Engineer: The target is a DUF3768 domain-containing protein from Alphaproteobacteria: MNDAAKIAILNDRARQTFMDCRVVITQGIQSLGETATAEILSAVQSFDAFTADNDPYGEHDFGKIIYAGTDVFWKWDYYDLDFTMHSPDPTDTTVTARVLTIMLAEEY

The starting binder is a nanobody: QVQLVESGGALVQPGGSLRLSCAASGFTIRVIDMRWYRQAPGKEREWVAGMFPPIGRLSYEDSVKGRFTISRDDARNTVYLQMNSLKPEDTAVYYCNVKLHREYWGQGTQVTVSS

Predicted structure:
Amino acid sequence: MNDAAKIAILNDRARQTFMDCRVVITQGIQSLGETATAEILSAVQSFDAFTADNDPYGEHDFGKIIYAGTDVFWKWDYYDLDFTMHSPDPTDTTVTARVLTIMLAEEY
Amino acid sequence: QVQLVESGGALVQPGGSLRLSCAASGFTIRVIDMRWYRQAPGKEREWVAGMFPPIGRLSYEDSVKGRFTISRDDARNTVYLQMNSLKPEDTAVYYCNVKLHREYWGQGTQVTVSS
């Protein structure tokens, strides 16, 4: 299994569960209200519409959902455990801190 | 279309200062990690500094800590690298970098520190 496929598996598991990661919800998303925020989080967790056009490296690290006519983006970033730089190996969870950011498209 | 354009590179004497700019278009920098890298002749590109808005962090490679400062101007959609106390070993082409749906690099700006 190549590195992109390993990354995709780790990203999918963390996104679907919100475990083993930090989830950052921007003020733009929060301003939509608690109900909308919860529904957006659920839609991000269930996202599976990856294509060669929107996921050209096969890492499952970025996606778009549409909530009530509003475009919402989510993306992964990989840091070392001290949050000082990019992770030395995103396939290795023992050296990687994963951060999922959920934001309005206009914040992107 | 995503573009990054670096500027501000120049020839300076040791101990001098420069401010580099990275003008971004095609996205807004408000919630997006932005990084500076540099590449000296005959060497591999190395990370220099990062700004990580989602987690509220600024980070620097050890050899530039205390000398370089990364900052941003959201209204101009521009990231800066203030470089103070420049040394000959800081001579390099400096690049800014962003990862969105894929990784983007600018064309670079040359910094030369020479006595």

How does it sit?

Analyst: Every structure and outcome here is a computed estimate, plausible but unmeasured. Numbering runs sequentially along each chain, without an antibody scheme. The binder's CDR1 and CDR3 loops gather around the target's C-terminal Tyr108, while CDR2 lies against target Tyr79, Phe83 and Thr84.

Engineer: What does tyrosine in place of Phe52 do in the binder's CDR2?

Analyst: Predicted affinity increases greatly, making this the incumbent, the design that further mutations build on. The ring still rests against target Tyr79 and Thr84, and adds a hydrogen bond to the Thr84 backbone, presumably through its hydroxyl. Binder Trp47 and Ser59 also gain bonds to that loop's backbone.

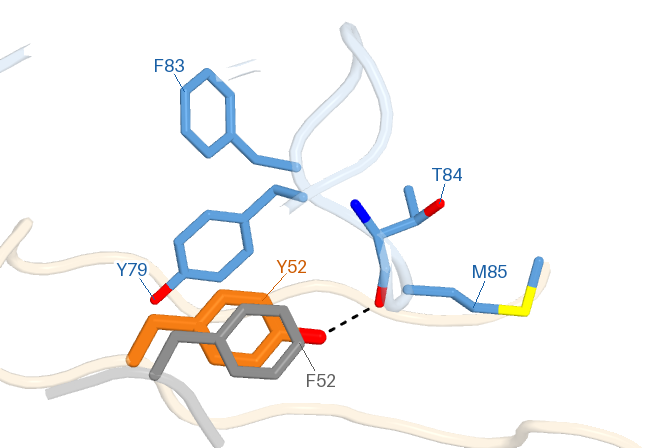
Tyrosine (orange) in place of Phe52 (gray), with target Tyr79, Phe83, Thr84 and Met85 in blue. Here and below, any dashes link polar atoms that lie close in one sampled model; only those that persist from model to model count as bonds in the text.

Engineer: And aspartate in place of Glu103, in CDR3?

Analyst: It scores level with the incumbent, which stays. Glutamate only grazes target His86, and the shorter aspartate makes no lasting contact, so little seems to be at stake.

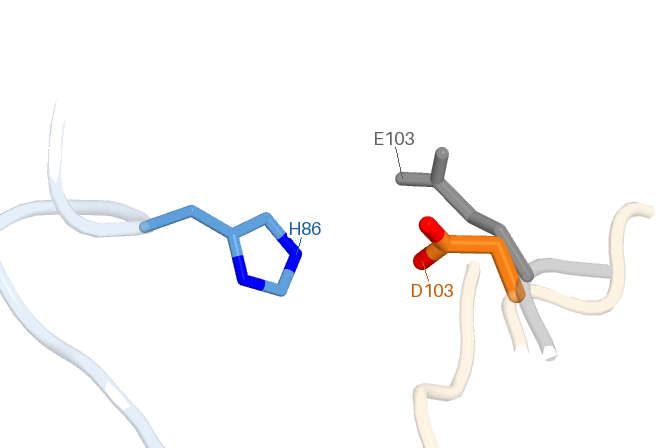
Aspartate in place of Glu103, with target His86.

Engineer: What about histidine in place of Ile32, in CDR1?

Analyst: That comes out ahead in the prediction and is kept. Histidine retains isoleucine's contact with target Tyr108 and also reaches Lys75. Nearby, binder Thr28 and Val31 gain backbone hydrogen bonds to those residues, and Val31 meets target Met103, suggesting a better-seated loop.

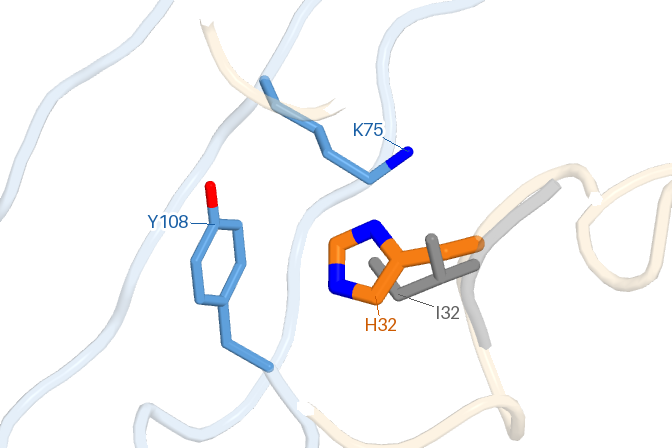
Histidine in place of Ile32, with target Lys75 and Tyr108.

Engineer: How does valine in place of Thr28 fare in the same loop?

Analyst: It scores below the incumbent. Threonine hydrogen-bonds to the backbone of target Glu107 and Tyr108. Valine is similar in size and still touches Tyr108, but both bonds disappear, probably because the hydroxyl supplies one and helps align the other.

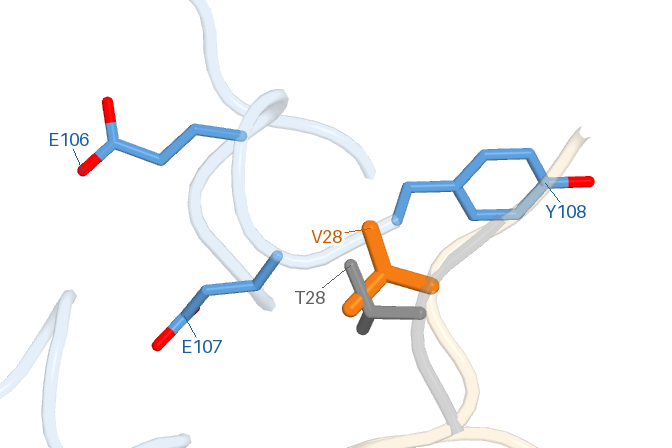
Valine in place of Thr28, with target Glu106, Glu107 and Tyr108.

Engineer: Isoleucine in place of Val31, also in CDR1?

Analyst: This mutation is expected to hurt. The larger side chain keeps target Met103 but trades Glu107 for Thr26 and Thr101. Its backbone bond to target Lys75 goes, as does binder Thr28's to Tyr108, so the added bulk may displace the loop.

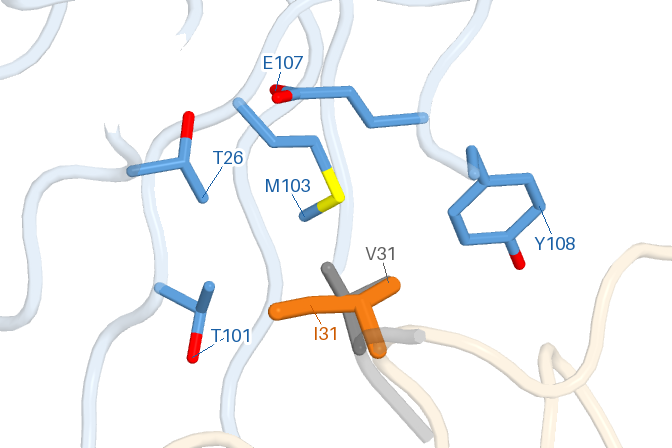
Isoleucine in place of Val31, with target Thr26, Thr101, Met103 and Glu107.

Engineer: What happens with lysine in place of Ile55, in CDR2?

Analyst: Predicted affinity decreases sharply. Isoleucine nestles against target Arg22, Phe83 and Val99, whereas the lysine variant cannot be placed reliably. A positive charge is likely unwelcome in a largely hydrophobic patch beside an arginine.

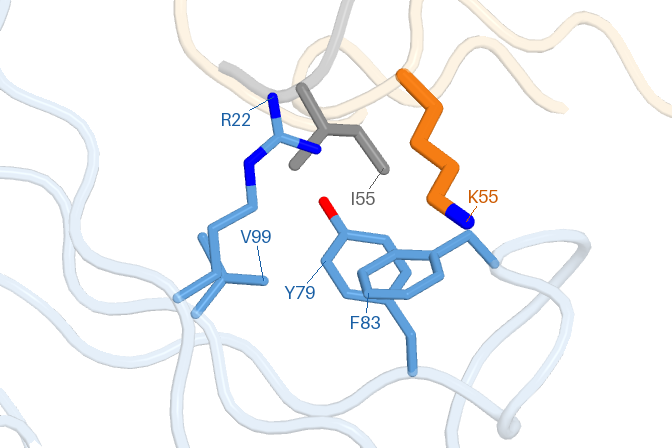
Lysine in place of Ile55, with target Arg22, Phe83 and Val99.

Engineer: And tyrosine in place of Thr28?

Analyst: It underperforms in silico. Threonine's hydrogen bonds give way to glancing contact with target Glu106, Glu107 and Tyr108, and binder Val31 loses target Lys75 and Met103. The ring seems a poor substitute for a short polar group.

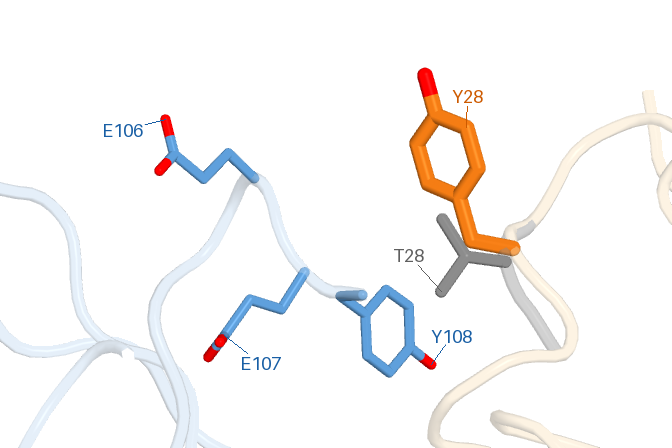
Tyrosine in place of Thr28, with target Glu106, Glu107 and Tyr108.

Engineer: What of arginine in place of Tyr52?

Analyst: That trial comes out far behind in the prediction, with no dependable binding arrangement. A flexible, charged chain presumably cannot reproduce the ring's fit against target Tyr79 and Thr84.

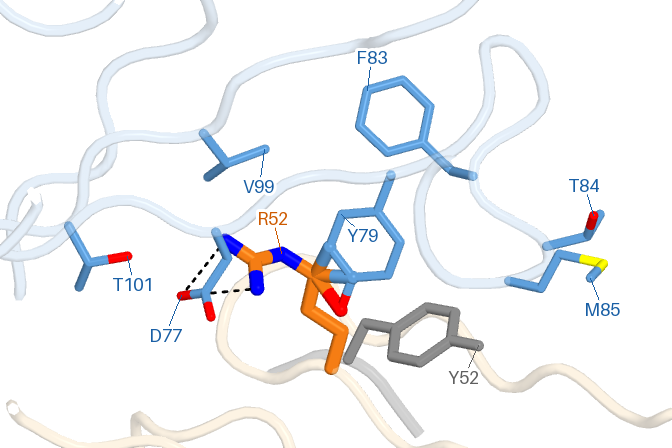
Arginine in place of Tyr52, with target Asp77, Tyr79 and Thr84.

Engineer: And asparagine in place of Tyr52?

Analyst: It scores below the incumbent, so tyrosine stays. Asparagine still touches target Tyr79 but loses both the packing and the hydrogen bond at Thr84, probably for lack of reach. Binder Arg35 and Glu103 also shed contacts with that target loop.

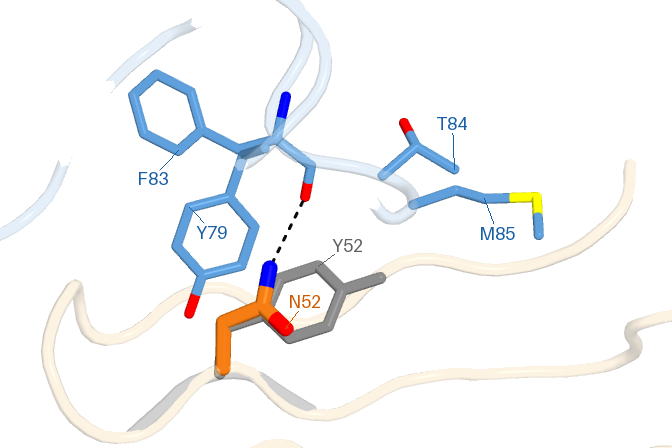
Asparagine in place of Tyr52, with target Tyr79 and Thr84.

Engineer: In CDR3, how about asparagine in place of Lys99?

Analyst: Predicted affinity is essentially unchanged, and lysine remains. Lysine leans on target His86, while asparagine hydrogen-bonds to it. Binder Arg35 and Glu103 lose their own bonds to that histidine, and Thr28 loses one to target Tyr108, so the changes may cancel.

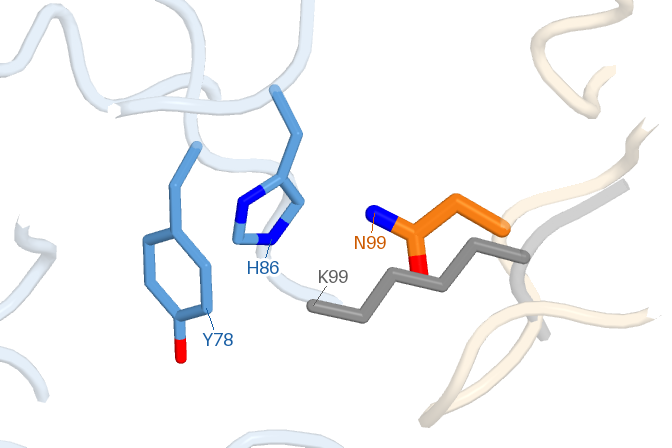
Asparagine in place of Lys99, with target Tyr78 and His86.

Engineer: Proline in place of Tyr52?

Analyst: It is expected to hurt badly, and no trustworthy complex emerges. Proline removes the ring and hydroxyl that engage target Tyr79 and Thr84, and its constrained backbone could also distort CDR2.

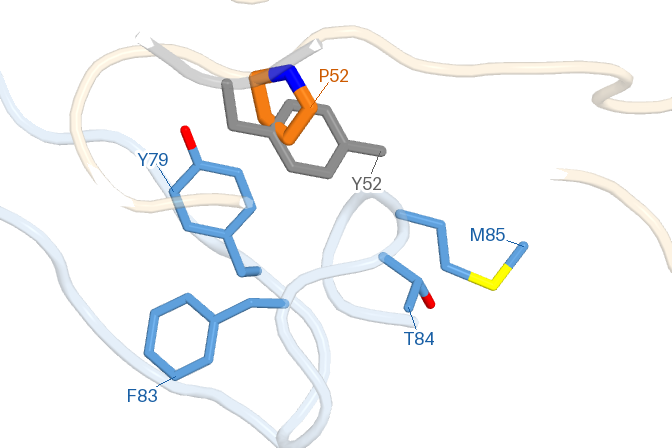
Proline in place of Tyr52, with target Tyr79 and Thr84.

Engineer: What does valine in place of Asp33 do in CDR1?

Analyst: It scores far below the incumbent, leaving the binder's placement uncertain. Aspartate sits near the like charge of target Asp77, yet it touches and hydrogen-bonds to target Tyr79. Valine's side chain cannot make that bond, which may matter more than relieving the repulsion.

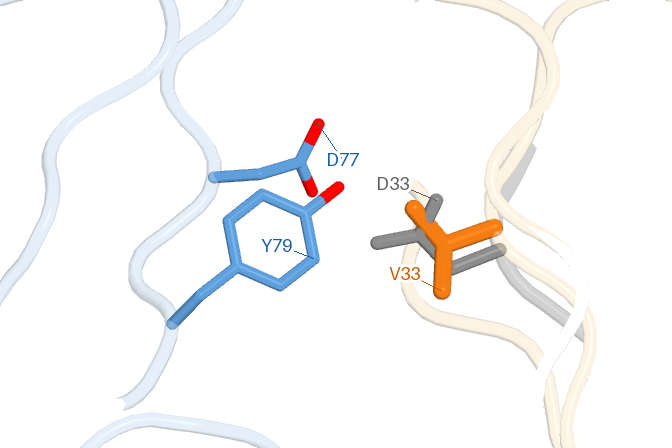
Valine in place of Asp33, with target Asp77 and Tyr79.

Engineer: And phenylalanine in place of Ile55?

Analyst: It underperforms severely in silico. No convincing fit replaces isoleucine's against target Arg22, Phe83 and Val99. Since lysine also fares badly, this patch appears to select for size and shape as well as hydrophobicity.

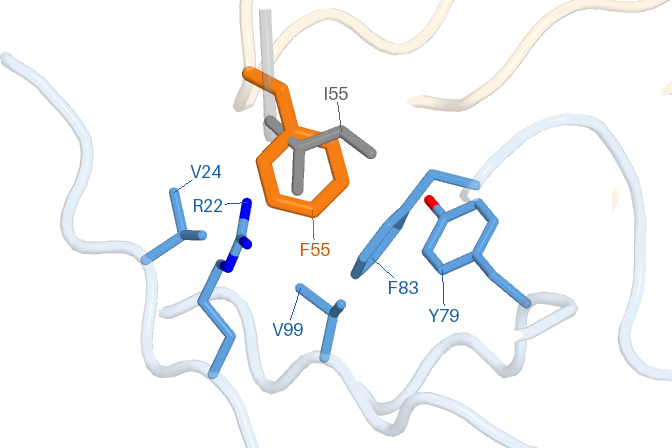
Phenylalanine in place of Ile55, with target Arg22, Val24, Phe83 and Val99.

Engineer: How does arginine in place of Phe27 fare in CDR1?

Analyst: Predicted affinity decreases steeply. Arginine makes fuller contact with target Tyr108 than phenylalanine does, and new bonds appear elsewhere, but binder Thr28 and Val31 lose their hydrogen bonds to the target. Phenylalanine may support the loop's shape from within.

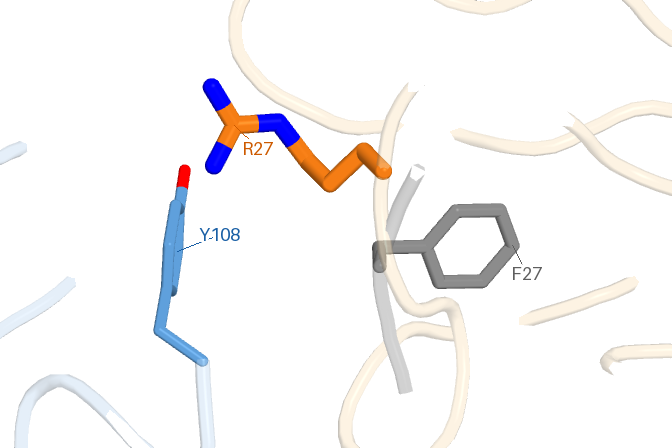
Arginine in place of Phe27, with target Tyr108.

Engineer: What about valine in place of Leu100, in CDR3?

Analyst: It outperforms the incumbent in silico and is carried forward. Leucine only brushes target Tyr108, whereas valine settles against it, and binder His101 gains a hydrogen bond there. Some packing on target Lys75, Met85 and His86 is lost, but the compact side chain seems to suit the terminal tyrosine.

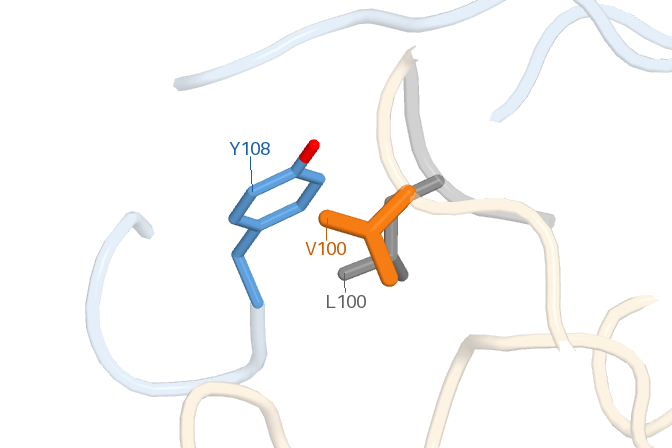
Valine in place of Leu100, with target Tyr108.

Engineer: And isoleucine in place of His32, restoring the starting residue?

Analyst: That comes out behind in the prediction. Isoleucine touches target Lys75 and Tyr108, while histidine now touches only Tyr108. Binder Thr28 loses its packing against target Glu107, but the contacts do not clearly explain histidine's advantage.

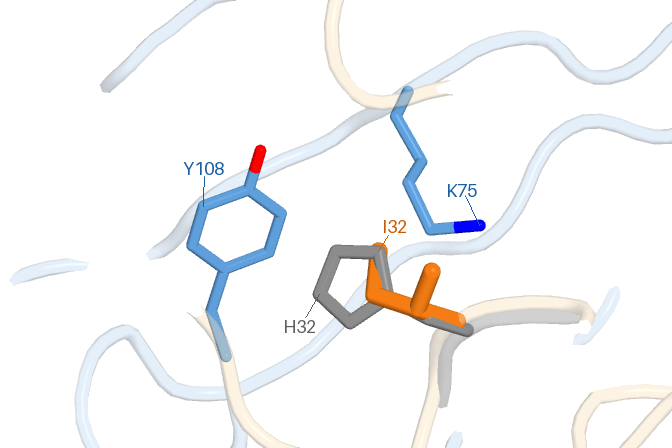
Isoleucine in place of His32, with target Lys75 and Tyr108.

Engineer: Tryptophan in place of Val100?

Analyst: Predicted affinity decreases, so valine stays. Both lie against target Tyr108. Binder His32 regains target Lys75 while Thr28 loses its packing on Glu107, hinting that the large ring nudges the neighbouring loop.

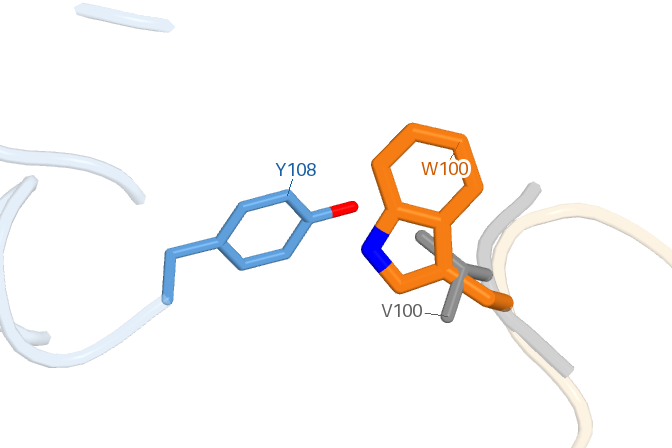
Tryptophan in place of Val100, with target Tyr108.

Engineer: What about glutamine in place of Arg35, in CDR1?

Analyst: This mutation is expected to help and is kept. Arginine presses on and hydrogen-bonds to target His86, which glutamine scarcely reaches. Binder Asp33 takes over both interactions, and Ser59 bonds to the backbone of target Thr84. The shorter, neutral side chain may free the histidine for a better partner.

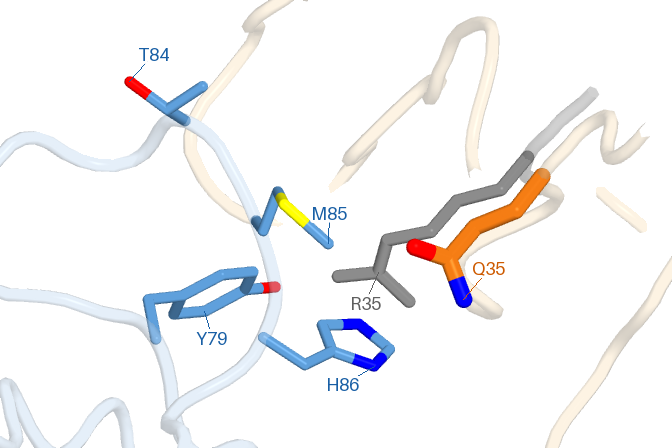
Glutamine in place of Arg35, with target Tyr79, Thr84, Met85 and His86.

Engineer: Which design is best overall?

Analyst: The one combining His32, Gln35, Tyr52 and Val100. It scores far above the start, with a confidently predicted interface. Its sequence is: QVQLVESGGALVQPGGSLRLSCAASGFTIRVHDMQWYRQAPGKEREWVAGMYPPIGRLSYEDSVKGRFTISRDDARNTVYLQMNSLKPEDTAVYYCNVKVHREYWGQGTQVTVSS

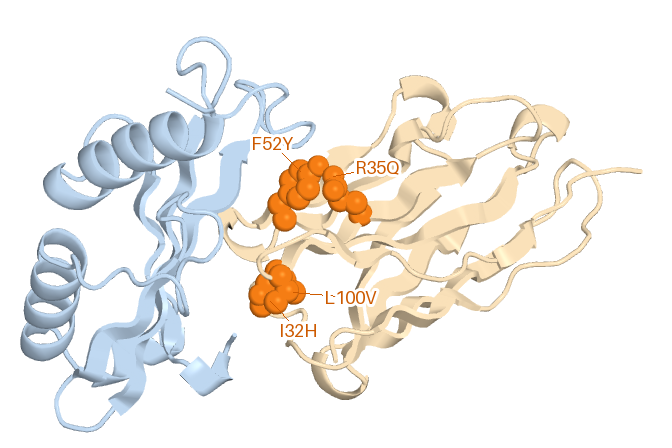
The final complex, with the target pale blue, the binder pale orange and the mutated side chains as orange spheres.

Engineer: So what does this target want from a binder?

Analyst: The predictions favor a close fit at two patches. Around the target's C-terminal Glu107 and Tyr108, they prefer a small hydrogen-bonding threonine at binder position 28, compact valines at 31 and 100, and histidine at 32, with Phe27 retained as a likely support for the loop.

Along the target's stretch from Tyr79 to His86, they favor tyrosine at binder position 52 for both packing and hydrogen bonding, and a branched aliphatic isoleucine at 55. Aspartate at 33 links target Tyr79 and His86 when glutamine occupies 35.

They disfavor extra bulk at 28, 31, 55 and 100, positively charged replacements at 27, 52 and 55, and removing the ring at 52 or the polar groups at 28 and 33.